# Nanobody swaps against a sigma-70 region 2 domain protein

The target is an RNA polymerase sigma-70 region 2 domain-containing protein from Bacillota.

Target sequence: MIMYMSLIDNEDDKIKFEDIYGKYKKMMFWIANQILNDERDIEEVVQDSFIKIIRNLDKIEKINSKKTKSFISIIVKNTAIE

Starting nanobody, numbered sequentially rather than by an antibody scheme: QVQLVESGGGLVQAGGSLRLSCAASGSSFSIELAGWYRQAPGKQREVVATSFGGGFTIYADSVKGRFTISRDNDKNTVDLQMNNLKPEDTADYYCRALGEIDIGDFDDYWGQGTQVTVSS

Predicted complex (target, then binder):
Amino acid sequence: MIMYMSLIDNEDDKIKFEDIYGKYKKMMFWIANQILNDERDIEEVVQDSFIKIIRNLDKIEKINSKKTKSFISIIVKNTAIE
Amino acid sequence: QVQLVESGGGLVQAGGSLRLSCAASGSSFSIELAGWYRQAPGKQREVVATSFGGGFTIYADSVKGRFTISRDNDKNTVDLQMNNLKPEDTADYYCRALGEIDIGDFDDYWGQGTQVTVSS
């Protein structure tokens, strides 16, 4: 958690990311676990996915929306395939 | 309490079809993400099919083109249509779902399993 906050300069973005992290962490692990079996690979994919989310925070308008759930799902799926 | 209940398993000849259904019970639970797993005797459990948000699906290579995962939002169910079944598909099949009880409150659920036996 502290590592992610060091990548974010804006206080409003830190609040936004903290909300996203709390809401979606479990969903992201679930998605990664559908593609990968090794726990370390899953943890790495989830971490890399959060970094991608940080880089794209401005594209998330409503945190709790179908559009946002789909966006996050795509990021995790694509990261797990990589 | 929320429970996932599988149905539709049984004995079928090779080349046949079965439709598995997974129903979620519980007044407030909605299926957000869902998948089917299977475990053959003496083997590790494997993912068969997954339905992601945004309409994405992923299938194990061994079932592509033969199995189709689908949802019915009205019934809060997730189905697996299995066509052109092979003896290698013999396994216990399990439903797994990630459901949203409250906004941002996701929980992971497993069904009890249903047996599929494919005879040659």
């Amino acid at each position: 958690m502290i590592m992610y906050m060091s990548l974010i300069d804006n206080e409003d973005d830190k609040i936004k990311f903290e909300d996203i992290y709390g809401k979606y962490k479990k969903m992201m692990f679930w998605i990664a676990n559908q593609i990968l079996n090794d726990e370390r690979d899953i943890e790495e994919v989830v971490q890399d996915s959060f970094i991608k989310i940080i880089r794209n925070l401005d594209k998330i308008e409503k945190i709790n929306s179908k559009k946002t759930k789909s966006f996050i799902s795509i990021i995790v799926k694509n990261t797990a395939i990589e | 309490q929320v429970q996932l209940v599988e149905s539709g398993g049984g004995l079928v000849q090779a080349g046949g079809s079965l439709r598995l259904s997974c129903a979620a019970s519980g007044s407030s639970f909605s299926i957000e993400l869902a998948g089917w797993y299977r475990q053959a005797p003496g083997k590790q459990r494997e993912v068969v099919a997954t339905s992601f948000g945004g309409g994405f699906t992923i299938y194990a290579d061994s079932v592509k083109g033969r199995f189709t995962i689908s949802r019915d939002n009205d019934k809060n169910t997730v189905d697996l249509q299995m066509n052109n079944l092979k003896p290698e598909d013999t396994a216990d099949y399990y439903c797994r779902a990630l459901g949203e009880i409250d906004i941002g409150d996701f929980d992971d659920y497993w069904g009890q399993g249903t047996q599929v036996t494919v005879s040659s």

All structures and binding outcomes here are computed predictions, not measurements.

## G35A/G54Y

In the starting binder, G35 in CDR1 only grazes target W30, and G54 in CDR2 grazes target S70. Introducing G35A/G54Y is predicted to raise binding, so this becomes the working design.

A35 now rests against W30, and Y54 covers target S70, S73 and I74, while binder V47 loses target Q34. Both swaps plausibly fill space that glycine leaves empty, though this design cannot separate their effects.

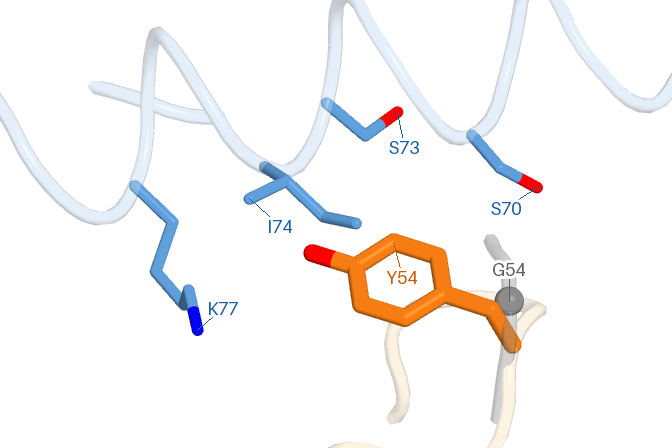
G54Y beside target S70, S73, I74 and K77, with the old side chain gray, the new one orange and target residues blue. Each close-up shows one of several predicted models, with close polar atoms joined by dashes; a bond that most other predictions lack is treated as absent in the text.

## S30R

Binder S30 in CDR1 has no lasting contact with the target. Should the binder carry S30R, its predicted affinity rises, and the swap is kept.

R30 makes no stable contact either. Elsewhere, binder L33 reaches target M27, binder L98 reaches target K26, and binder E100 pairs with target K23. Any benefit is probably indirect.

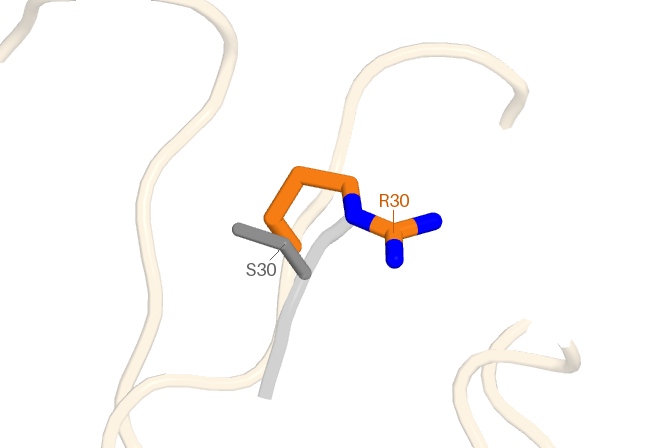
S30R, with no target residue near enough to draw.

## T50I/Y54R

In CDR2, T50 touches target W30 and hydrogen-bonds to target Q34, while Y54 lies against target S73 and I74. The computed verdict on T50I/Y54R is strongly destabilizing for binding.

I50 still touches Q34 but has no hydroxyl to bond with it, and R54 only brushes target K66. Both the lost bond and a positive charge near lysines could hurt.

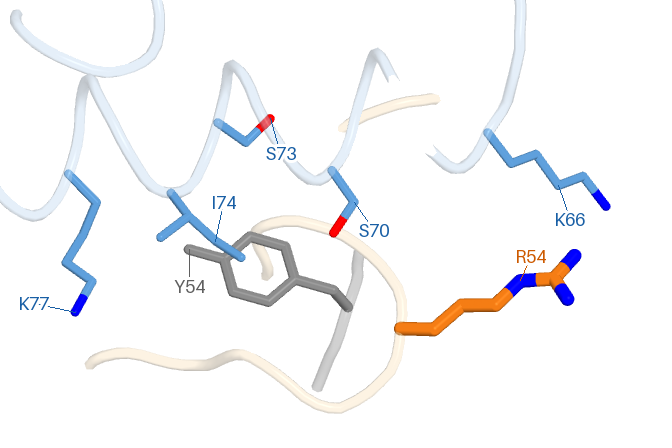
Y54R with target K66, S70, S73, I74 and K77.

## A34W/D107E

Binder A34 in CDR1 hardly meets target W30, and D107 in CDR3 forms a salt bridge with target K26. Introducing A34W/D107E is expected to raise binding, and both swaps join the working design.

W34 remains marginal to W30, E107 only skims K26, and binder E32 loses its salt bridge to target K69. The contacts don't explain this gain.

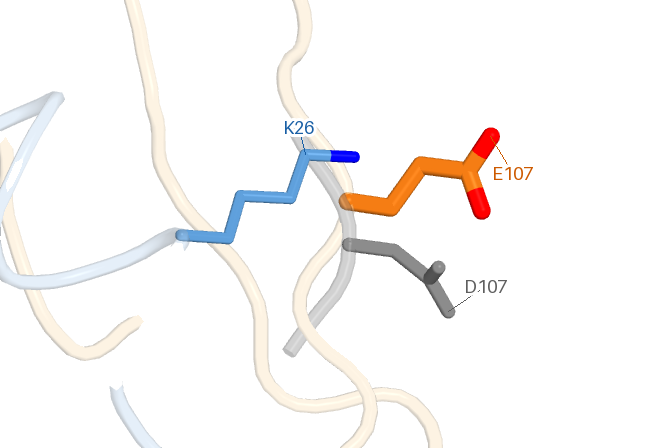
D107E beside target K26.

## F52I/R96W

Binder F52 in CDR2 leans on target I31 and K77, and R96 in CDR3 lies against target W30. With F52I/R96W, predicted affinity falls sharply.

I52 barely reaches target I31 and S73. W96 keeps the W30 contact, but binder A35 loses it. Arginine may suit that indole better than another bulky ring does, though either swap could be responsible.

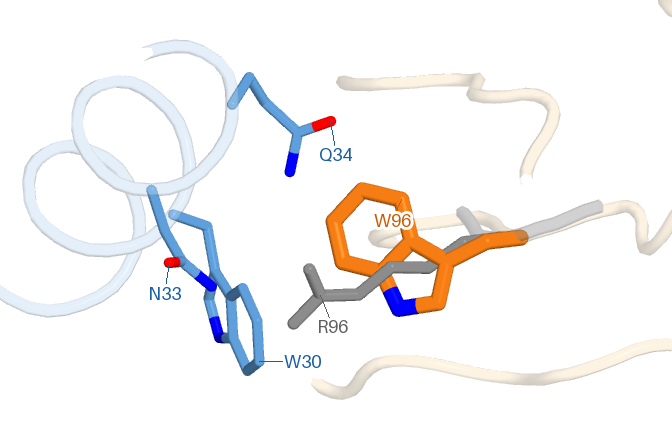
R96W with target W30, N33 and Q34.

## R96Y/F106Q

R96 sits against target W30. F106, also in CDR3, contacts target Y24 and M27, and its backbone hydrogen-bonds to target K26. The prediction for R96Y/F106Q is heavily destabilizing for binding.

No reliable bound arrangement emerges, so there are no new contacts to read. Polar glutamine may be a poor substitute on the Y24/M27 patch, but R96 changes too.

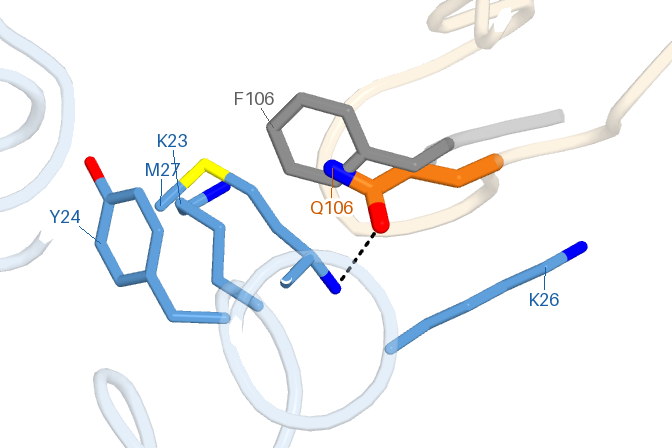
F106Q with target K23, Y24, K26 and M27.

## E100W/F106W

In CDR3, E100 forms a salt bridge with target K69, and F106 covers target Y24 and M27. Introducing E100W/F106W is predicted to lower binding greatly.

W100 touches target K23 instead. W106 keeps the old contacts and adds a hydrogen bond to the K23 backbone, while binder Y54 leaves target S73 and I74. The extra contacts apparently cannot offset the lost charge pair or the added bulk.

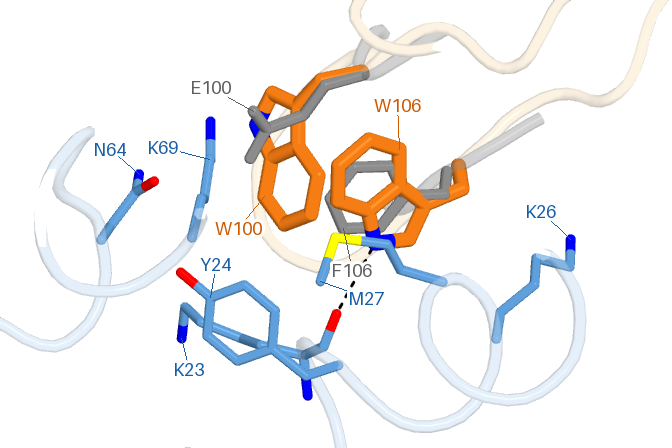
E100W/F106W with target K23, Y24, K26, M27, N64 and K69.

## T50D/R96Q

Binder T50 hydrogen-bonds to target Q34, and R96 rests on target W30. Should the binder carry T50D/R96Q, its expected affinity drops steeply.

The complex cannot be placed with confidence. Burying an aspartate could be costly, as could removing a positive charge from beside the indole, but both explanations are guesses.

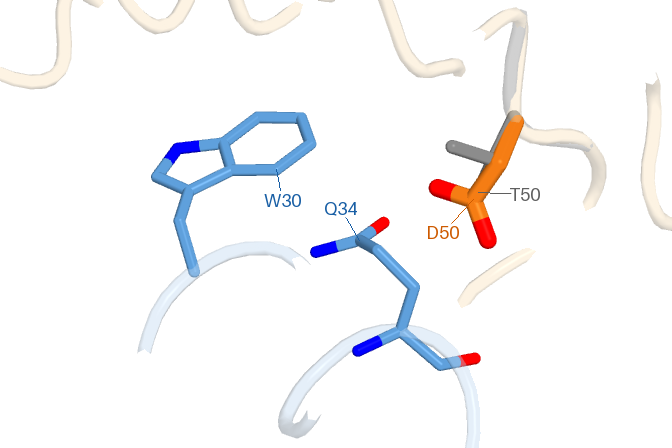
T50D laid onto the working design's pose, with target W30 and Q34.

## A97F/I103D

In CDR3, A97 has only a glancing contact with target W30, and I103 touches target K23 and N64. A97F/I103D comes out as strongly destabilizing for modelled binding.

F97 gains nothing on W30, and D103 keeps N64 but loses K23, forming no salt bridge. The lysine may offer mainly its hydrocarbon stem here, or the new ring may disturb the loop's base.

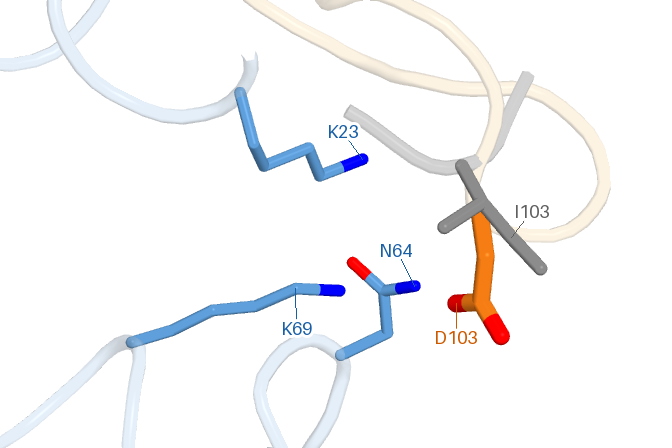
I103D with target K23, N64 and K69.

## F56G/F106L

Binder F56 in CDR2 lies along target K77, and F106 spans target Y24 and M27. Introducing F56G/F106L is expected to weaken binding severely.

G56 makes no lasting contact, although binder I58 picks up K77. L106 retains M27 and the backbone bond to target K26 but loses Y24. Removing the rings probably leaves too little surface covered.

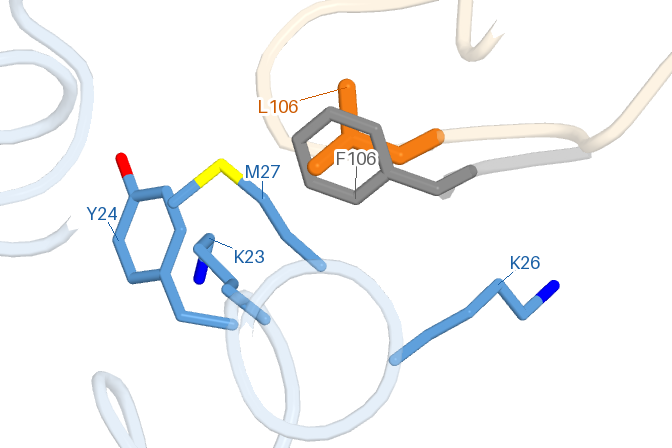
F106L with target K23, Y24, K26 and M27.

## E100Y

Binder E100 pairs with target K69. With E100Y alone, predicted affinity falls a long way.

Y100 touches target K23, N64 and K69, and binder E32 takes up a salt bridge to K69. Meanwhile binder R30 nears the like-charged target K66, and Y54 slips off target S73 and I74. Together with the E100W design, this suggests that an acid suits this lysine-rich spot better than a ring.

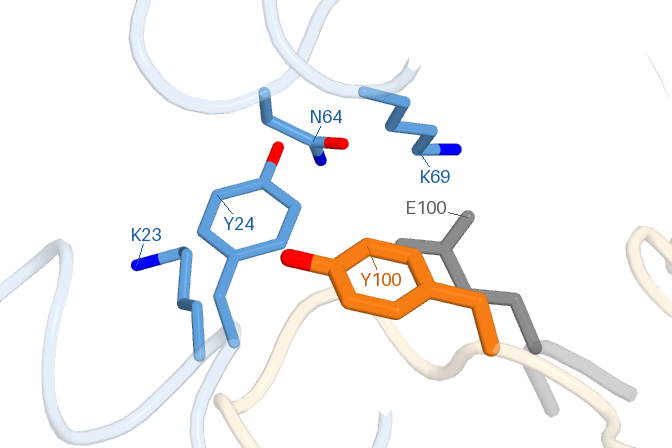
E100Y with target K23, Y24, N64 and K69.

## F52Y/L98I

Binder F52 contacts target I31 and K77, while L98 in CDR3 sits against target M27 and W30. The computed verdict on F52Y/L98I is strongly destabilizing for binding.

These modest swaps yield no trustworthy pose. An added hydroxyl or a branch nearer the backbone might spoil a close fit, but neither is tested alone.

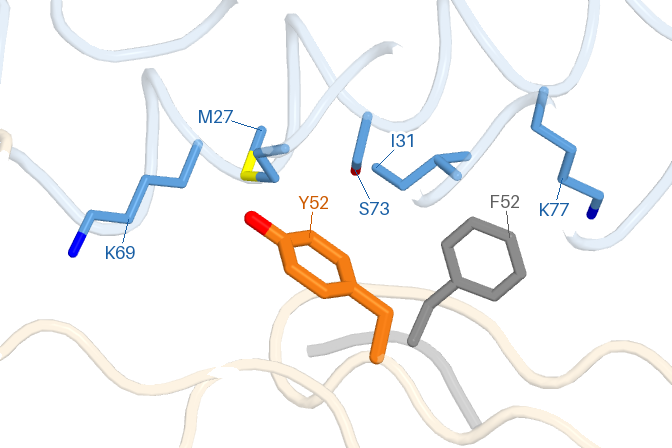
F52Y with target M27, I31, K69, S73 and K77.

## Y54G

Binder Y54 covers target S70, S73 and I74. Introducing Y54G, which restores the original glycine, is predicted to lower binding substantially.

G54 holds no stable contact, and binder F52 loses target K77. This single swap shows that the tyrosine matters in the working design, probably by covering that stretch of helix.

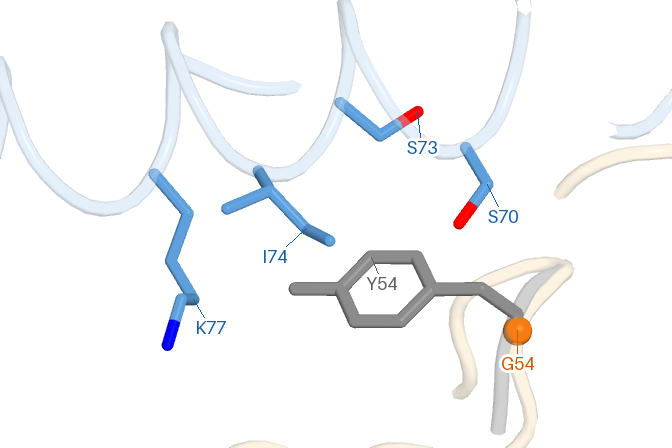
Y54G with target S70, S73, I74 and K77.

## Y54F/I58W

In CDR2, Y54 lies over target S70, S73 and I74, and I58 touches target I35. Should the binder carry Y54F/I58W, its modelled affinity falls sharply.

F54 and W58 keep those same partners, so the contacts give no clear reason. The missing hydroxyl and the larger ring at 58 are both candidates.

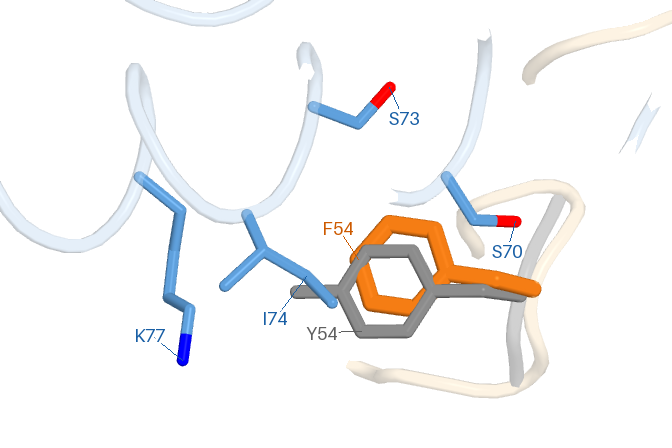
Y54F with target S70, S73, I74 and K77.

## F52N

Binder F52 rests against target I31 and K77. The prediction for F52N is roughly neutral for binding, and the working design keeps F52.

N52 hydrogen-bonds to target S73. Binder Y54 leaves S73 and I74 but touches target K69 and forms a backbone hydrogen bond with target S70. New polar contacts may balance the lost packing, so a ring at 52 does not look essential.

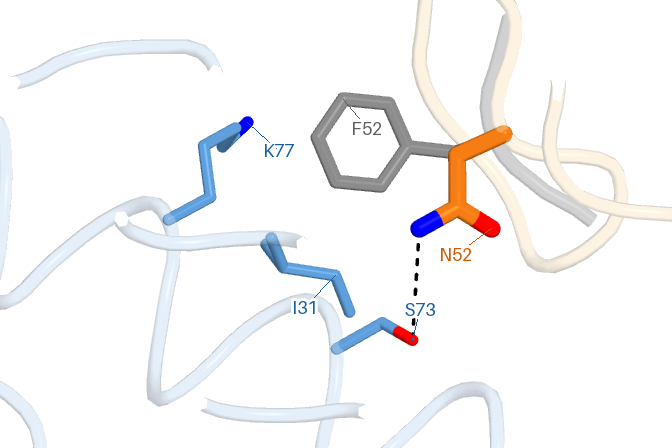
F52N with target I31, S73 and K77.

## T50L

Binder T50 both touches and hydrogen-bonds to target Q34. Introducing T50L is expected to cut binding heavily.

L50 contacts target W30 and Q34 but cannot make that bond. Binder A35 loses W30, and F52 leaves target I31 and K77. A larger, nonpolar side chain probably displaces its neighbours while leaving the glutamine less well partnered.

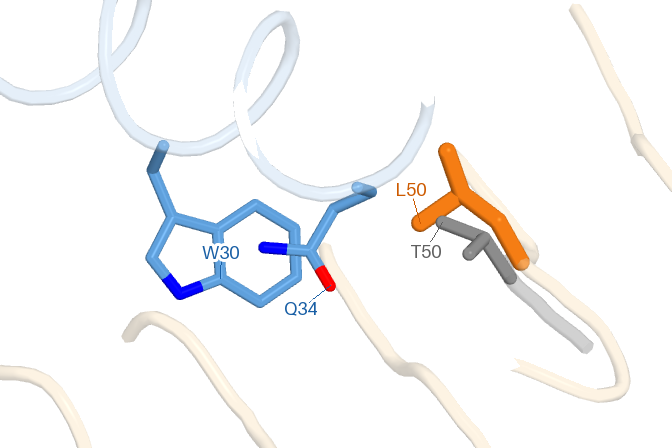
T50L with target W30 and Q34.

## Y54F/R96P

Binder Y54 contacts target S70, S73 and I74, and R96 contacts target W30. With Y54F/R96P, predicted affinity drops markedly.

F54 shifts to target S73 and K77. P96 still touches W30, but binder D108 trades its hydrogen bond to W30 for a salt bridge with target K26. Proline may distort the base of CDR3, though the tyrosine hydroxyl is also gone.

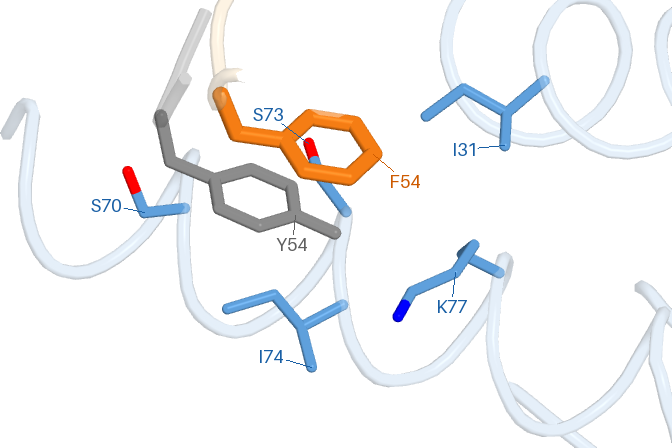
Y54F with target I31, S70, S73, I74 and K77.

## L33W/L98V

Binder L33 in CDR1 meets target W30 and I31, and L98 meets target M27 and W30. L33W/L98V is computed to be strongly destabilizing for binding.

No dependable pose results. Enlarging one leucine and shortening the other may ruin the fit around W30.

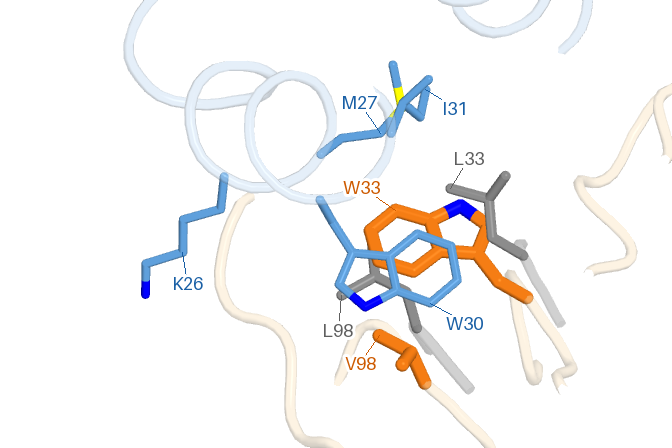
L33W/L98V with target K26, M27, W30 and I31.

## T50I/I103S

Binder T50 hydrogen-bonds to target Q34, and I103 lies against target K23 and N64. Introducing T50I/I103S is predicted to lower binding considerably.

I50 touches Q34 without bonding, S103 loses steady contact, and binder A35 comes off target W30. This resembles T50L, although the smaller residue at 103 may contribute.

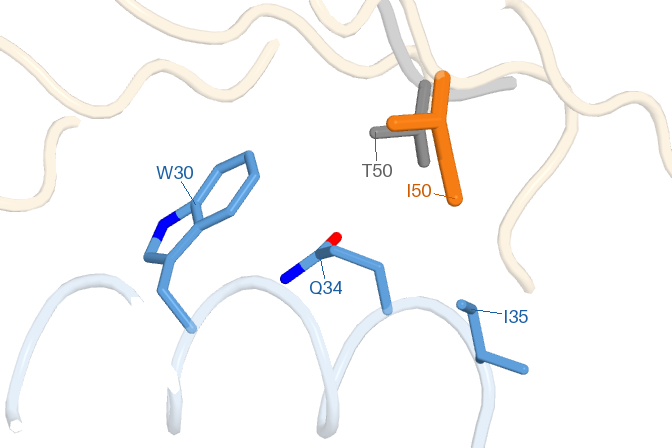
T50I with target W30, Q34 and I35.

## The resulting nanobody

The best design overall carries S30R/A34W/G35A/G54Y/D107E. Its predicted binding is far better than the starting binder's, and its interface is modelled with confidence.

Final sequence: QVQLVESGGGLVQAGGSLRLSCAASGSSFRIELWAWYRQAPGKQREVVATSFGYGFTIYADSVKGRFTISRDNDKNTVDLQMNNLKPEDTADYYCRALGEIDIGDFEDYWGQGTQVTVSS

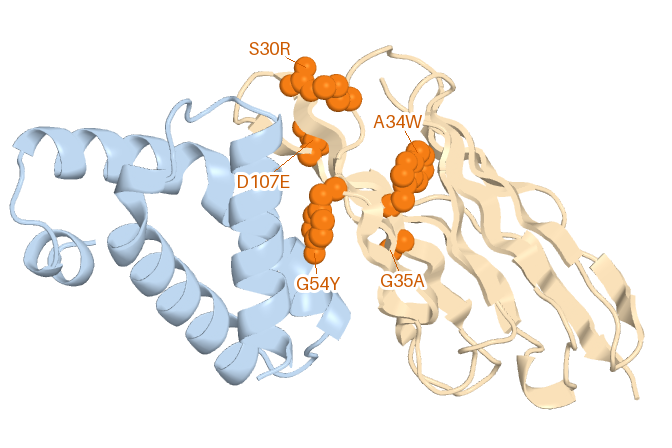
The whole final complex, with the target pale blue, the binder pale orange and side chains that differ from the start as orange spheres.

## What this target wants

The predictions favor a close fit around target W30, supplied by binder L33, A35, R96, L98 and a hydrogen bond from D108. Next to it, target Q34 takes hydrogen bonds from binder Y37 and T50. Keep the small, polar threonine, since leucine alone is predicted to cost a great deal.

The other well-supported choices are tyrosine at binder 54, over target S70, S73 and I74, and glutamate at binder 100, facing target K69. Binder 52 is more flexible, accepting phenylalanine for packing or asparagine for hydrogen bonding.

The predictions also favor keeping hydrophobic side chains at binder F56, I58, I103 and F106, against target K77, I35, K23/N64 and Y24/M27 respectively. That evidence comes only from paired swaps, as does the case for L33, R96 and L98. Binder R30, W34 and E107 arrive with predicted gains that their own contacts don't explain.

Avoid larger nonpolar residues at binder 50, glycine at 54 and aromatics at 100, and be wary of replacing R96. On this target, a side chain that touches more residues can still give weaker predicted binding when it gives up a hydrogen bond or a charge pair.